# Reading a nanobody's interface with the toxin RelE

The target, the addiction module toxin RelE from Pseudomonadota: MSNFELAIHPGAEKEWSKLDGSIKRRFKEKLATERLINPRIAKDALRELPDCYKIKITTPQYRLIYHVNDQERILTILAVTTRDDVYDELRARLK

The starting nanobody: DVQLVESGGGLVQPGGSLRLSCAASGFTFSNYIMGWFRQAPGKEREFIGAINPSGSDVYYEVSEKGRFTISRDNSKNTLYLQMNSLRPEDTAVYYCAAKEISDGLKPTEYWGQGTLVTVSS

A model of the two together, with the target as the first chain:
């Protein structure tokens, strides 16, 4: 199974840059050990957005949302947020 | 200079066991996620599993769970793969890898040269 390349939307990059280092480390660890190898984790699929998935941490609560392109083998970080109601923003970032 | 050197490969009979080691140098081993991969002749490289920097969490590809165990010893800069109940289908070159993603989200991977495991009667 091939590793995916990692990309990040400019809006998500701004959100990422504001994270505390410990939060970044937790997300980086999950990306590297699991999601960049096996990105399609069914329990974390977003119902409203095809090919999109989440990584969630709970203390403090953050969500990292990403899109999977199997043909190009690219995982693109679309958002890093505490909010649940970002679907319109996510749809705009997918364009 | 970064080096990852696998050892412990060889010829083993079906049903046997083998323990692979991966000796690391040239980087701070305890900061890196470590993983095992394998490549059988004529096939794509296959993920076996990965272990976080502290060794507290191990992630296995589902098909290999139960027969293979990944561990690490940060005091010896060494990664291990214990393989039990070996089958001819496990014949492959086994690679260790070190992985990190920087704070700027740039992935870095280092790979070993591989050690051959042959499972045959």

The site is largely helical. The nanobody's CDR1 and CDR2 loops meet target Glu29, Ala32 and Thr33, while CDR3 covers a hydrophobic patch formed by target Leu6, Ile8 and Trp16 and reaches target Lys24 and Lys28.

Numbering runs sequentially along each chain, without an antibody scheme, and residues belong to the nanobody unless marked as the target's. Every structure and binding effect here is computed, with nothing measured in an assay. Each mutant is built on and compared with the current lead, initially the starting nanobody.

## 1. Positions 33 and 101

With isoleucine 33 changed to serine and isoleucine 101 to glutamate, does the nanobody hold on as well as before?

Prediction: No, far less well. Ile33 in CDR1 rests against target Glu29, Ala32 and Thr33, and Ile101 in CDR3 against target Leu6, Lys28 and Ala32. The mutant cannot be placed reliably. Polar side chains probably suit these surfaces poorly, but the two effects cannot be separated.

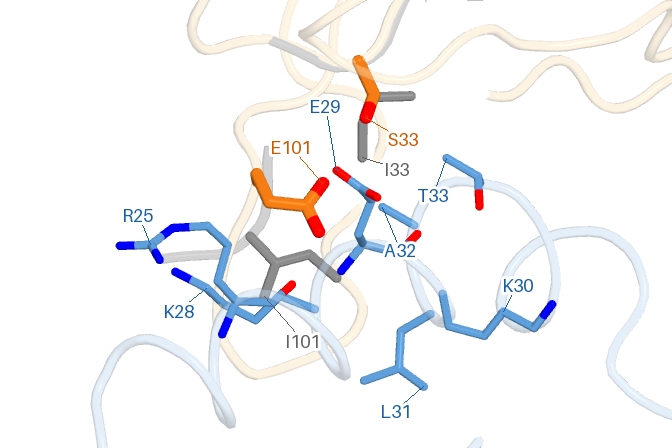
Isoleucine 33 to serine and isoleucine 101 to glutamate, overlaid on the lead's pose, with old side chains gray, new ones orange and target residues, including Lys28 and Ala32, blue. Here and below, any dashes link polar atoms that lie close in one sampled model; only those that persist from model to model count as bonds in the text.

## 2. Position 59

What should we expect from tyrosine 59 to histidine?

Prediction: Binding is likely comparable. Tyr59 in CDR2 touches target Thr33, and the smaller histidine ring keeps that contact while adding target Glu34. This brings no clear benefit, so the lead keeps tyrosine.

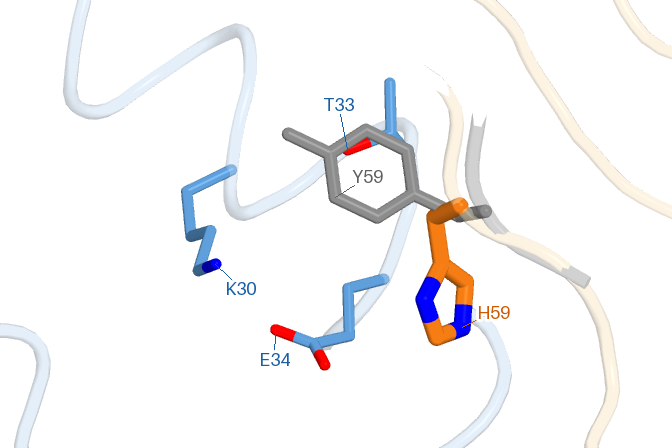
Tyrosine 59 to histidine, beside target Lys30, Thr33 and Glu34.

## 3. Positions 105 and 108

If we change leucine 105 to glycine and threonine 108 to glutamine, both in CDR3, does binding go down?

Prediction: Yes, it drops sharply. Leu105 covers target Leu6, Ile8 and Trp16, whereas Thr108 has no steady partner. No dependable bound structure emerges. Glycine would leave the hydrophobic patch uncovered, a plausible cause that this pair does not isolate.

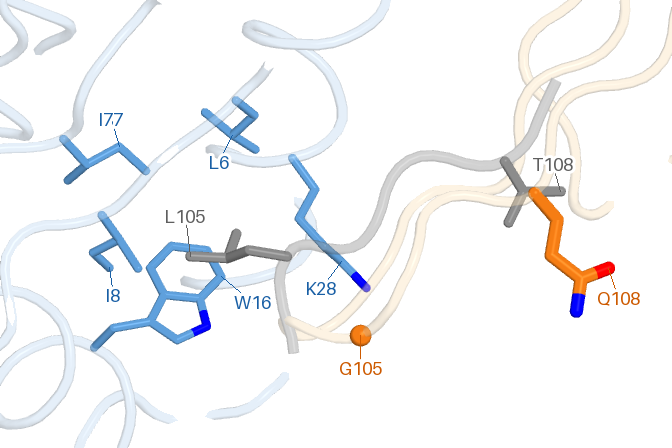
Leucine 105 to glycine and threonine 108 to glutamine, overlaid on the lead's pose near target Leu6, Ile8 and Trp16.

## 4. Positions 33 and 105

Would a mutant combining isoleucine 33 to valine with leucine 105 to glycine lose its grip?

Prediction: Yes, its grip would loosen greatly. Valine trims one carbon beside target Ala32 and Thr33, while glycine removes a whole side chain from the hydrophobic patch. The new contacts are uncertain, but the larger deletion seems the likelier cause.

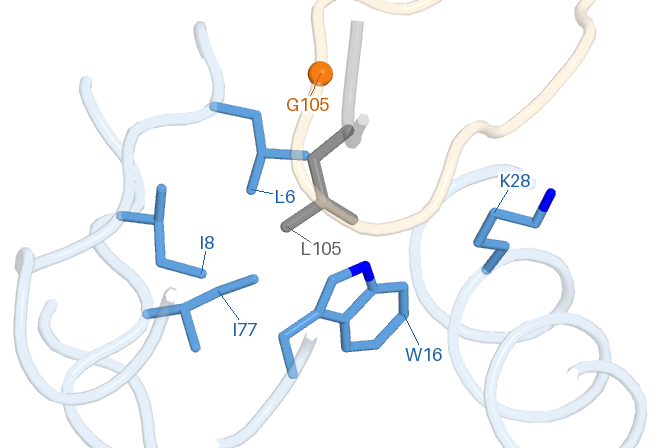
Leucine 105 to glycine, superimposed on the lead's pose beside target Leu6, Trp16 and Ile77.

## 5. Positions 31 and 105

Would asparagine 31 to aspartate, together with leucine 105 to glycine, hurt how the nanobody sticks?

Prediction: Yes, it is expected to hurt. Asn31 in CDR1 has no lasting target contact, and the mutant's placement is unresolved. Suspicion again falls on losing leucine's hydrophobic bulk, though the contacts do not explain why this setback is milder.

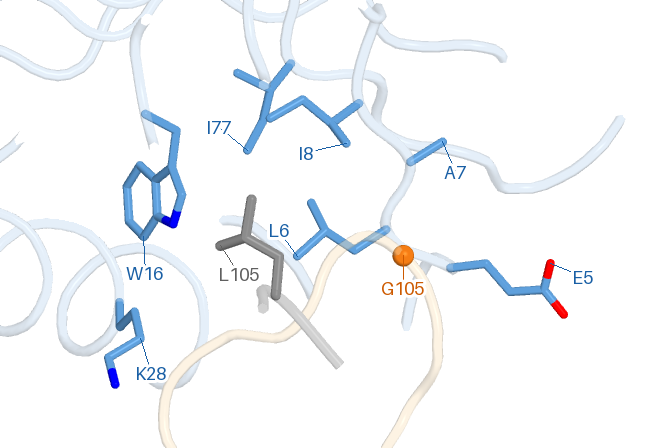
Leucine 105 to glycine, laid onto the lead's pose near target Leu6, Ala7, Ile8 and Trp16.

## 6. Position 103

After changing aspartate 103 to leucine, does the nanobody still hold on as well?

Prediction: No, it holds less well. Asp103 in CDR3 forms a salt bridge with target Lys28, touches target Lys24 and hydrogen-bonds through its backbone to target Trp16. The mutant has no trustworthy pose, but leucine cannot pair with a positive charge, which may explain the loss.

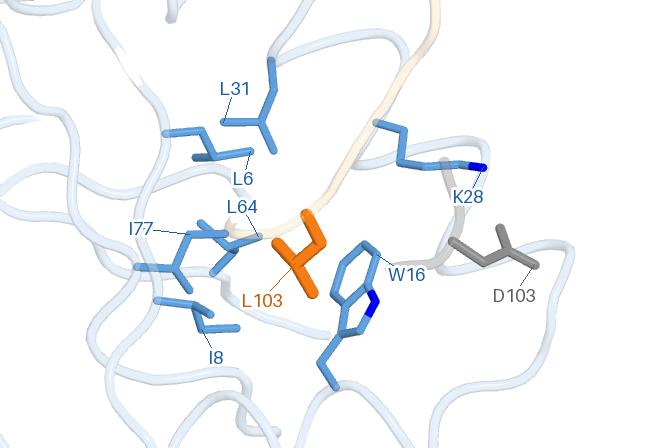
Aspartate 103 to leucine, overlaid on the lead's pose with target Trp16, Lys28 and Leu31.

## 7. Positions 33 and 109

What is the expected outcome of isoleucine 33 to leucine plus glutamate 109 to lysine?

Prediction: Binding is likely much impaired. Leucine shifts the branching of a side chain lying against target Ala32 and Thr33. Lysine reverses a CDR3 charge that only grazes target Asn3. With no reliable bound arrangement, either could be responsible.

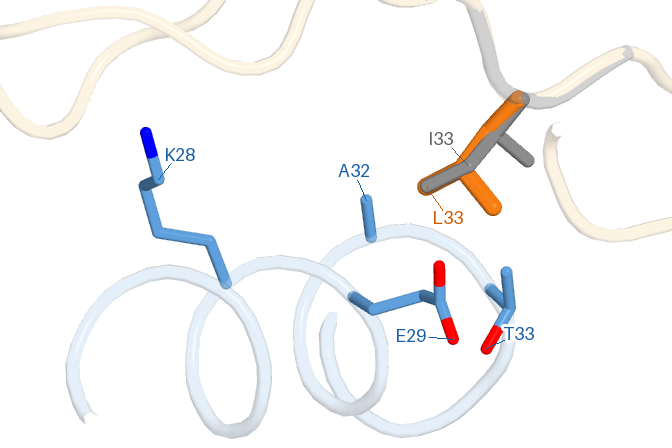
Isoleucine 33 to leucine, superimposed on the lead's pose beside target Glu29, Ala32 and Thr33.

## 8. Positions 59 and 105

If we introduce tyrosine 59 to histidine and leucine 105 to valine, does binding fall?

Prediction: Yes, steeply. The histidine alone is neutral in mutant 2, which points to valine. Although hydrophobic, it may be too short to span target Leu6, Ile8 and Trp16 as leucine does. Its own contacts cannot be assigned with confidence.

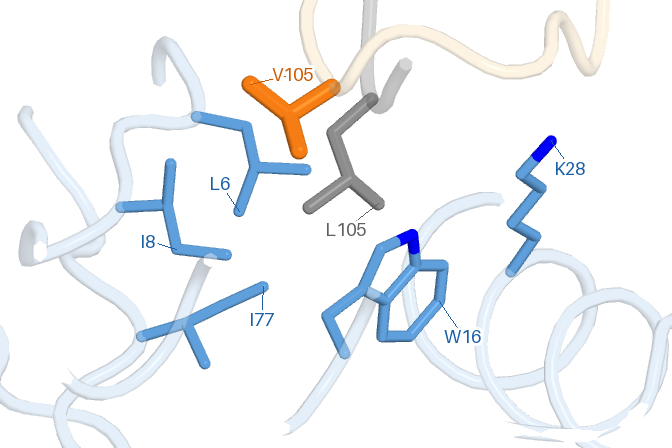
Leucine 105 to valine, near target Leu6, Ile8 and Trp16.

## 9. Position 107

If we changed proline 107 to valine, would the nanobody lose grip?

Prediction: No, its grip would tighten. Pro107 in CDR3 makes no consistent contact, whereas valine settles against target Leu6. It probably extends the hydrophobic cover provided by Ile101 and Leu105, and removing proline may also relax the loop. This mutant becomes the current lead.

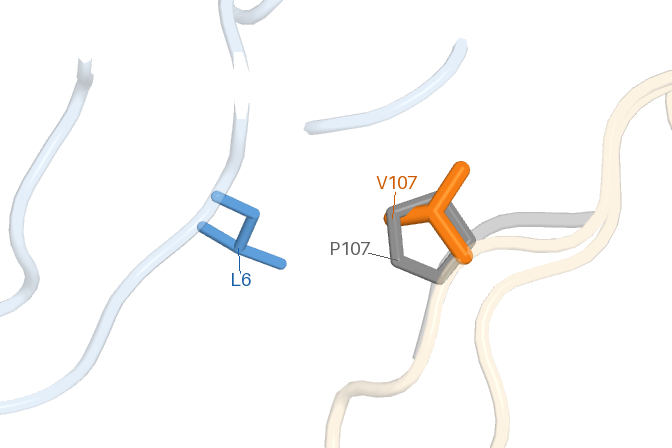
Proline 107 to valine, beside target Leu6.

## 10. Positions 99 and 105

Would lysine 99 to asparagine, paired with leucine 105 to glycine, hurt binding?

Prediction: Yes, severely. In the current lead, Lys99 in CDR3 leans on target Ala32, and Leu105 reaches target Ile77 as well as its earlier partners. The mutant finds no convincing pose. Both replacements remove packing surface, and Val107 apparently cannot compensate.

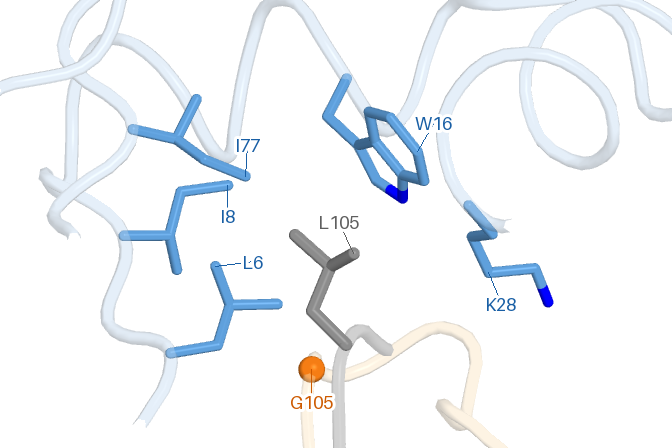
Leucine 105 to glycine, with target Leu6, Ile8, Trp16 and Ile77.

## 11. Position 33

With isoleucine 33 to valine alone, does the nanobody hold on as well as before?

Prediction: Yes, and far better. Valine keeps the contacts with target Ala32 and Thr33, while Ile101 gains one with target Leu31. A smaller side chain with isoleucine's branching may let the helix sit closer. Val33 joins the current lead, strengthening the case against glycine in mutant 4.

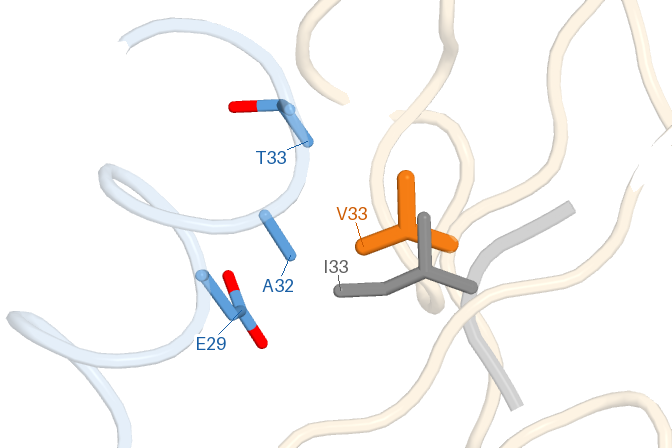
Isoleucine 33 to valine, beside target Glu29, Ala32 and Thr33.

## 12. Position 101

How should isoleucine 101 to tyrosine compare with the current lead?

Prediction: Binding is likely far weaker. Tyrosine keeps the backbone hydrogen bond to target Lys28 but trades target Leu31 for Leu36. Despite new contacts elsewhere, Glu61 loses its hydrogen bond to target Asn38, Lys99 leaves target Ala32, and Leu105 leaves target Ile77. The bulky ring seems to shift the wider interface.

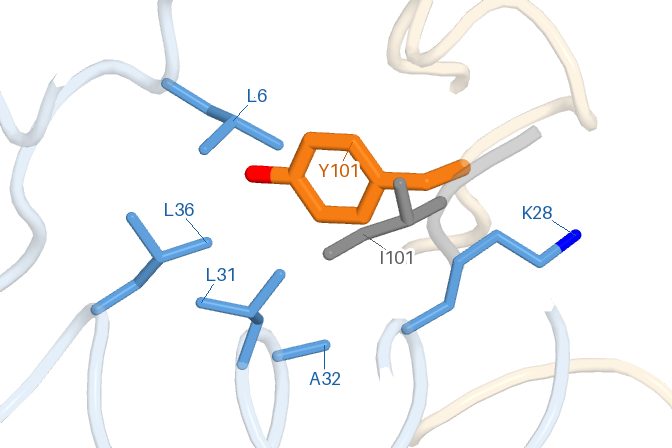
Isoleucine 101 to tyrosine, among target Leu6, Lys28, Leu31, Ala32 and Leu36.

## 13. Positions 50 and 59

If we introduce alanine 50 to serine and tyrosine 59 to histidine, does binding go down?

Prediction: No, it goes up. Ser50 in CDR2 retains alanine's contact with target Thr33 and adds a hydrogen bond to its backbone. His59 stays against target Glu34 but lacks the hydrogen bond Tyr59 makes to target Asn38 in this lead. Serine is the likelier contributor, although histidine's neutral result comes from an earlier lead. Both are carried forward.

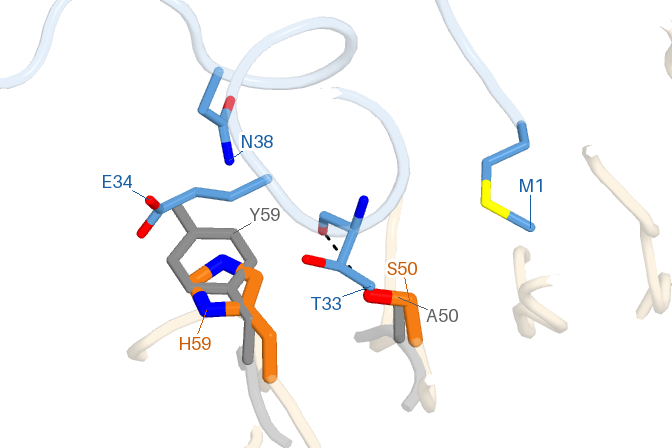
Alanine 50 to serine and tyrosine 59 to histidine, near target Thr33, Glu34 and Asn38.

## 14. Position 51

Would changing isoleucine 51 to tyrosine loosen the nanobody's grip?

Prediction: Yes, greatly. Ile51 in CDR2 only brushes target Thr33, and tyrosine finds no steady partner. Neighbouring Ser50 stops packing against that threonine. These small changes hardly explain so large a loss, though the ring may distort the loop.

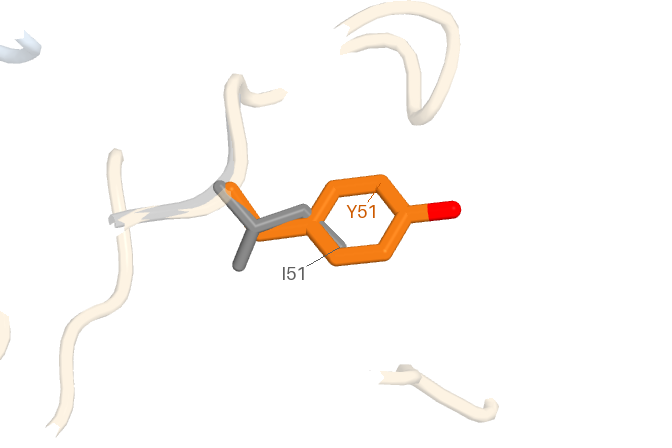
Isoleucine 51 to tyrosine, with no target residue close enough to draw.

## 15. Position 105

Would leucine 105 to isoleucine hurt how the nanobody sticks?

Prediction: No, likely no real effect. Isoleucine covers the same target residues, Leu6, Ile8, Trp16 and Ile77, although Asp103 loses touch with target Lys24. Set beside glycine and valine, this suggests that sufficient hydrophobic bulk matters more here than branching. The lead keeps leucine.

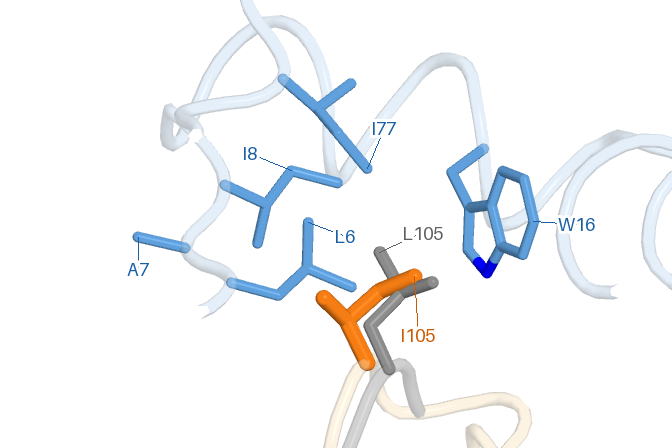
Leucine 105 to isoleucine, among target Leu6, Ile8, Trp16 and Ile77.

## 16. Positions 52 and 99

Does a mutant with asparagine 52 to glutamine and lysine 99 to tyrosine hold on as well?

Prediction: No, much less well. In CDR2, Gln52 touches target Thr33 but gives up asparagine's hydrogen bond to target Glu29. Lys99 hydrogen-bonds to target Ser2 and rests on target Ala32, whereas tyrosine merely skims target Asn3 and Ala32. Either lost bond could matter, and a new one from His59 to target Asn38 apparently falls short of compensating.

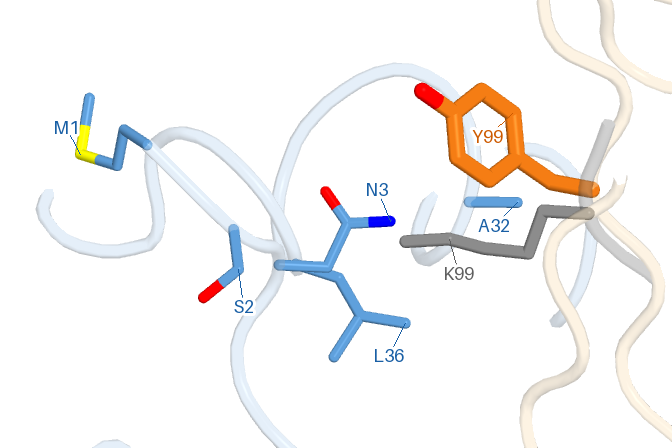
Lysine 99 to tyrosine, near target Ser2, Asn3 and Ala32.

## 17. Positions 59 and 109

What should we expect from histidine 59 to lysine with glutamate 109 to threonine?

Prediction: Binding is likely greatly impaired. Lys59 adds a salt bridge to target Glu34 but approaches the like charge of target Lys30. Thr109 barely reaches target Asn3, losing glutamate's contact with target Met1 and its hydrogen bond to the backbone of target Ser2. Ser50, Ile101 and Asp103 also lose some packing. Repulsion, lost anchoring or both may outweigh the salt bridge.

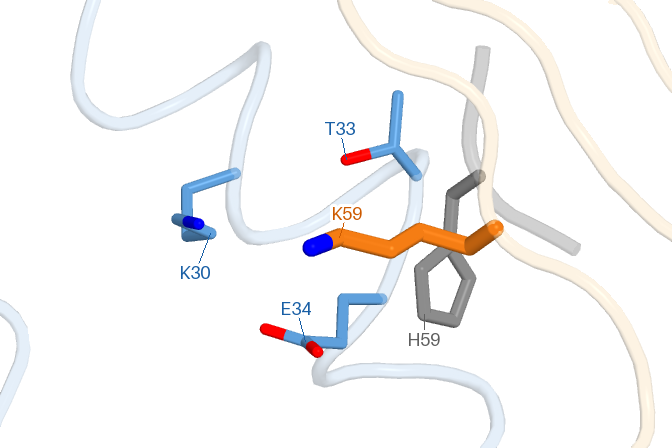
Histidine 59 to lysine, beside target Lys30, Thr33 and Glu34.

## What RelE wants from a binder

The best design is mutant 13, predicted to bind far better than the start, with a confidently modelled interface. It carries isoleucine 33 to valine, alanine 50 to serine, tyrosine 59 to histidine and proline 107 to valine.

Its sequence: DVQLVESGGGLVQPGGSLRLSCAASGFTFSNYVMGWFRQAPGKEREFIGSINPSGSDVHYEVSEKGRFTISRDNSKNTLYLQMNSLRPEDTAVYYCAAKEISDGLKVTEYWGQGTLVTVSS

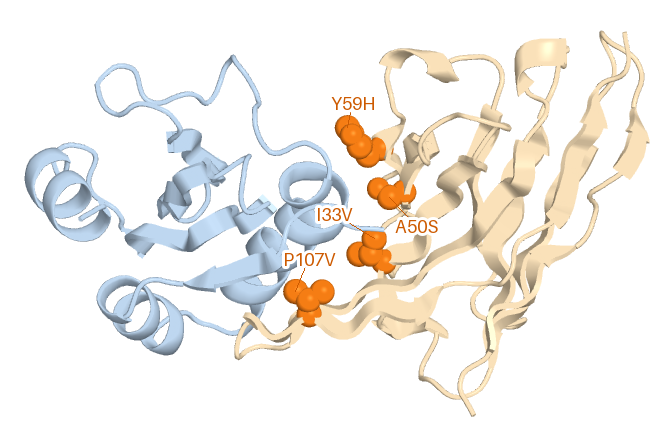
The final complex, with the target pale blue, the nanobody pale orange and side chains that differ from the start as orange spheres.

The predictions favor aliphatic CDR3 side chains around target Leu6: isoleucine at 101, leucine or isoleucine at 105, and valine at 107. Against target Ala32 and Thr33, they favor compact residues, with valine at 33 and probably serine at 50. Position 59 accepts histidine or tyrosine.

The favored design also keeps its polar links: Asp103 to target Lys28, Asn52 to target Glu29, Glu61 to target Asn38, and Lys99 and Glu109 to target Ser2.

The predictions argue against shrinking residue 105, putting tyrosine at 51 or 101, or replacing Asp103 with leucine. With less certainty, because these replacements come in pairs, they also disfavor serine or leucine at 33, glutamate at 101, lysine at 59, and disturbing the polar links at 52, 99 and 109.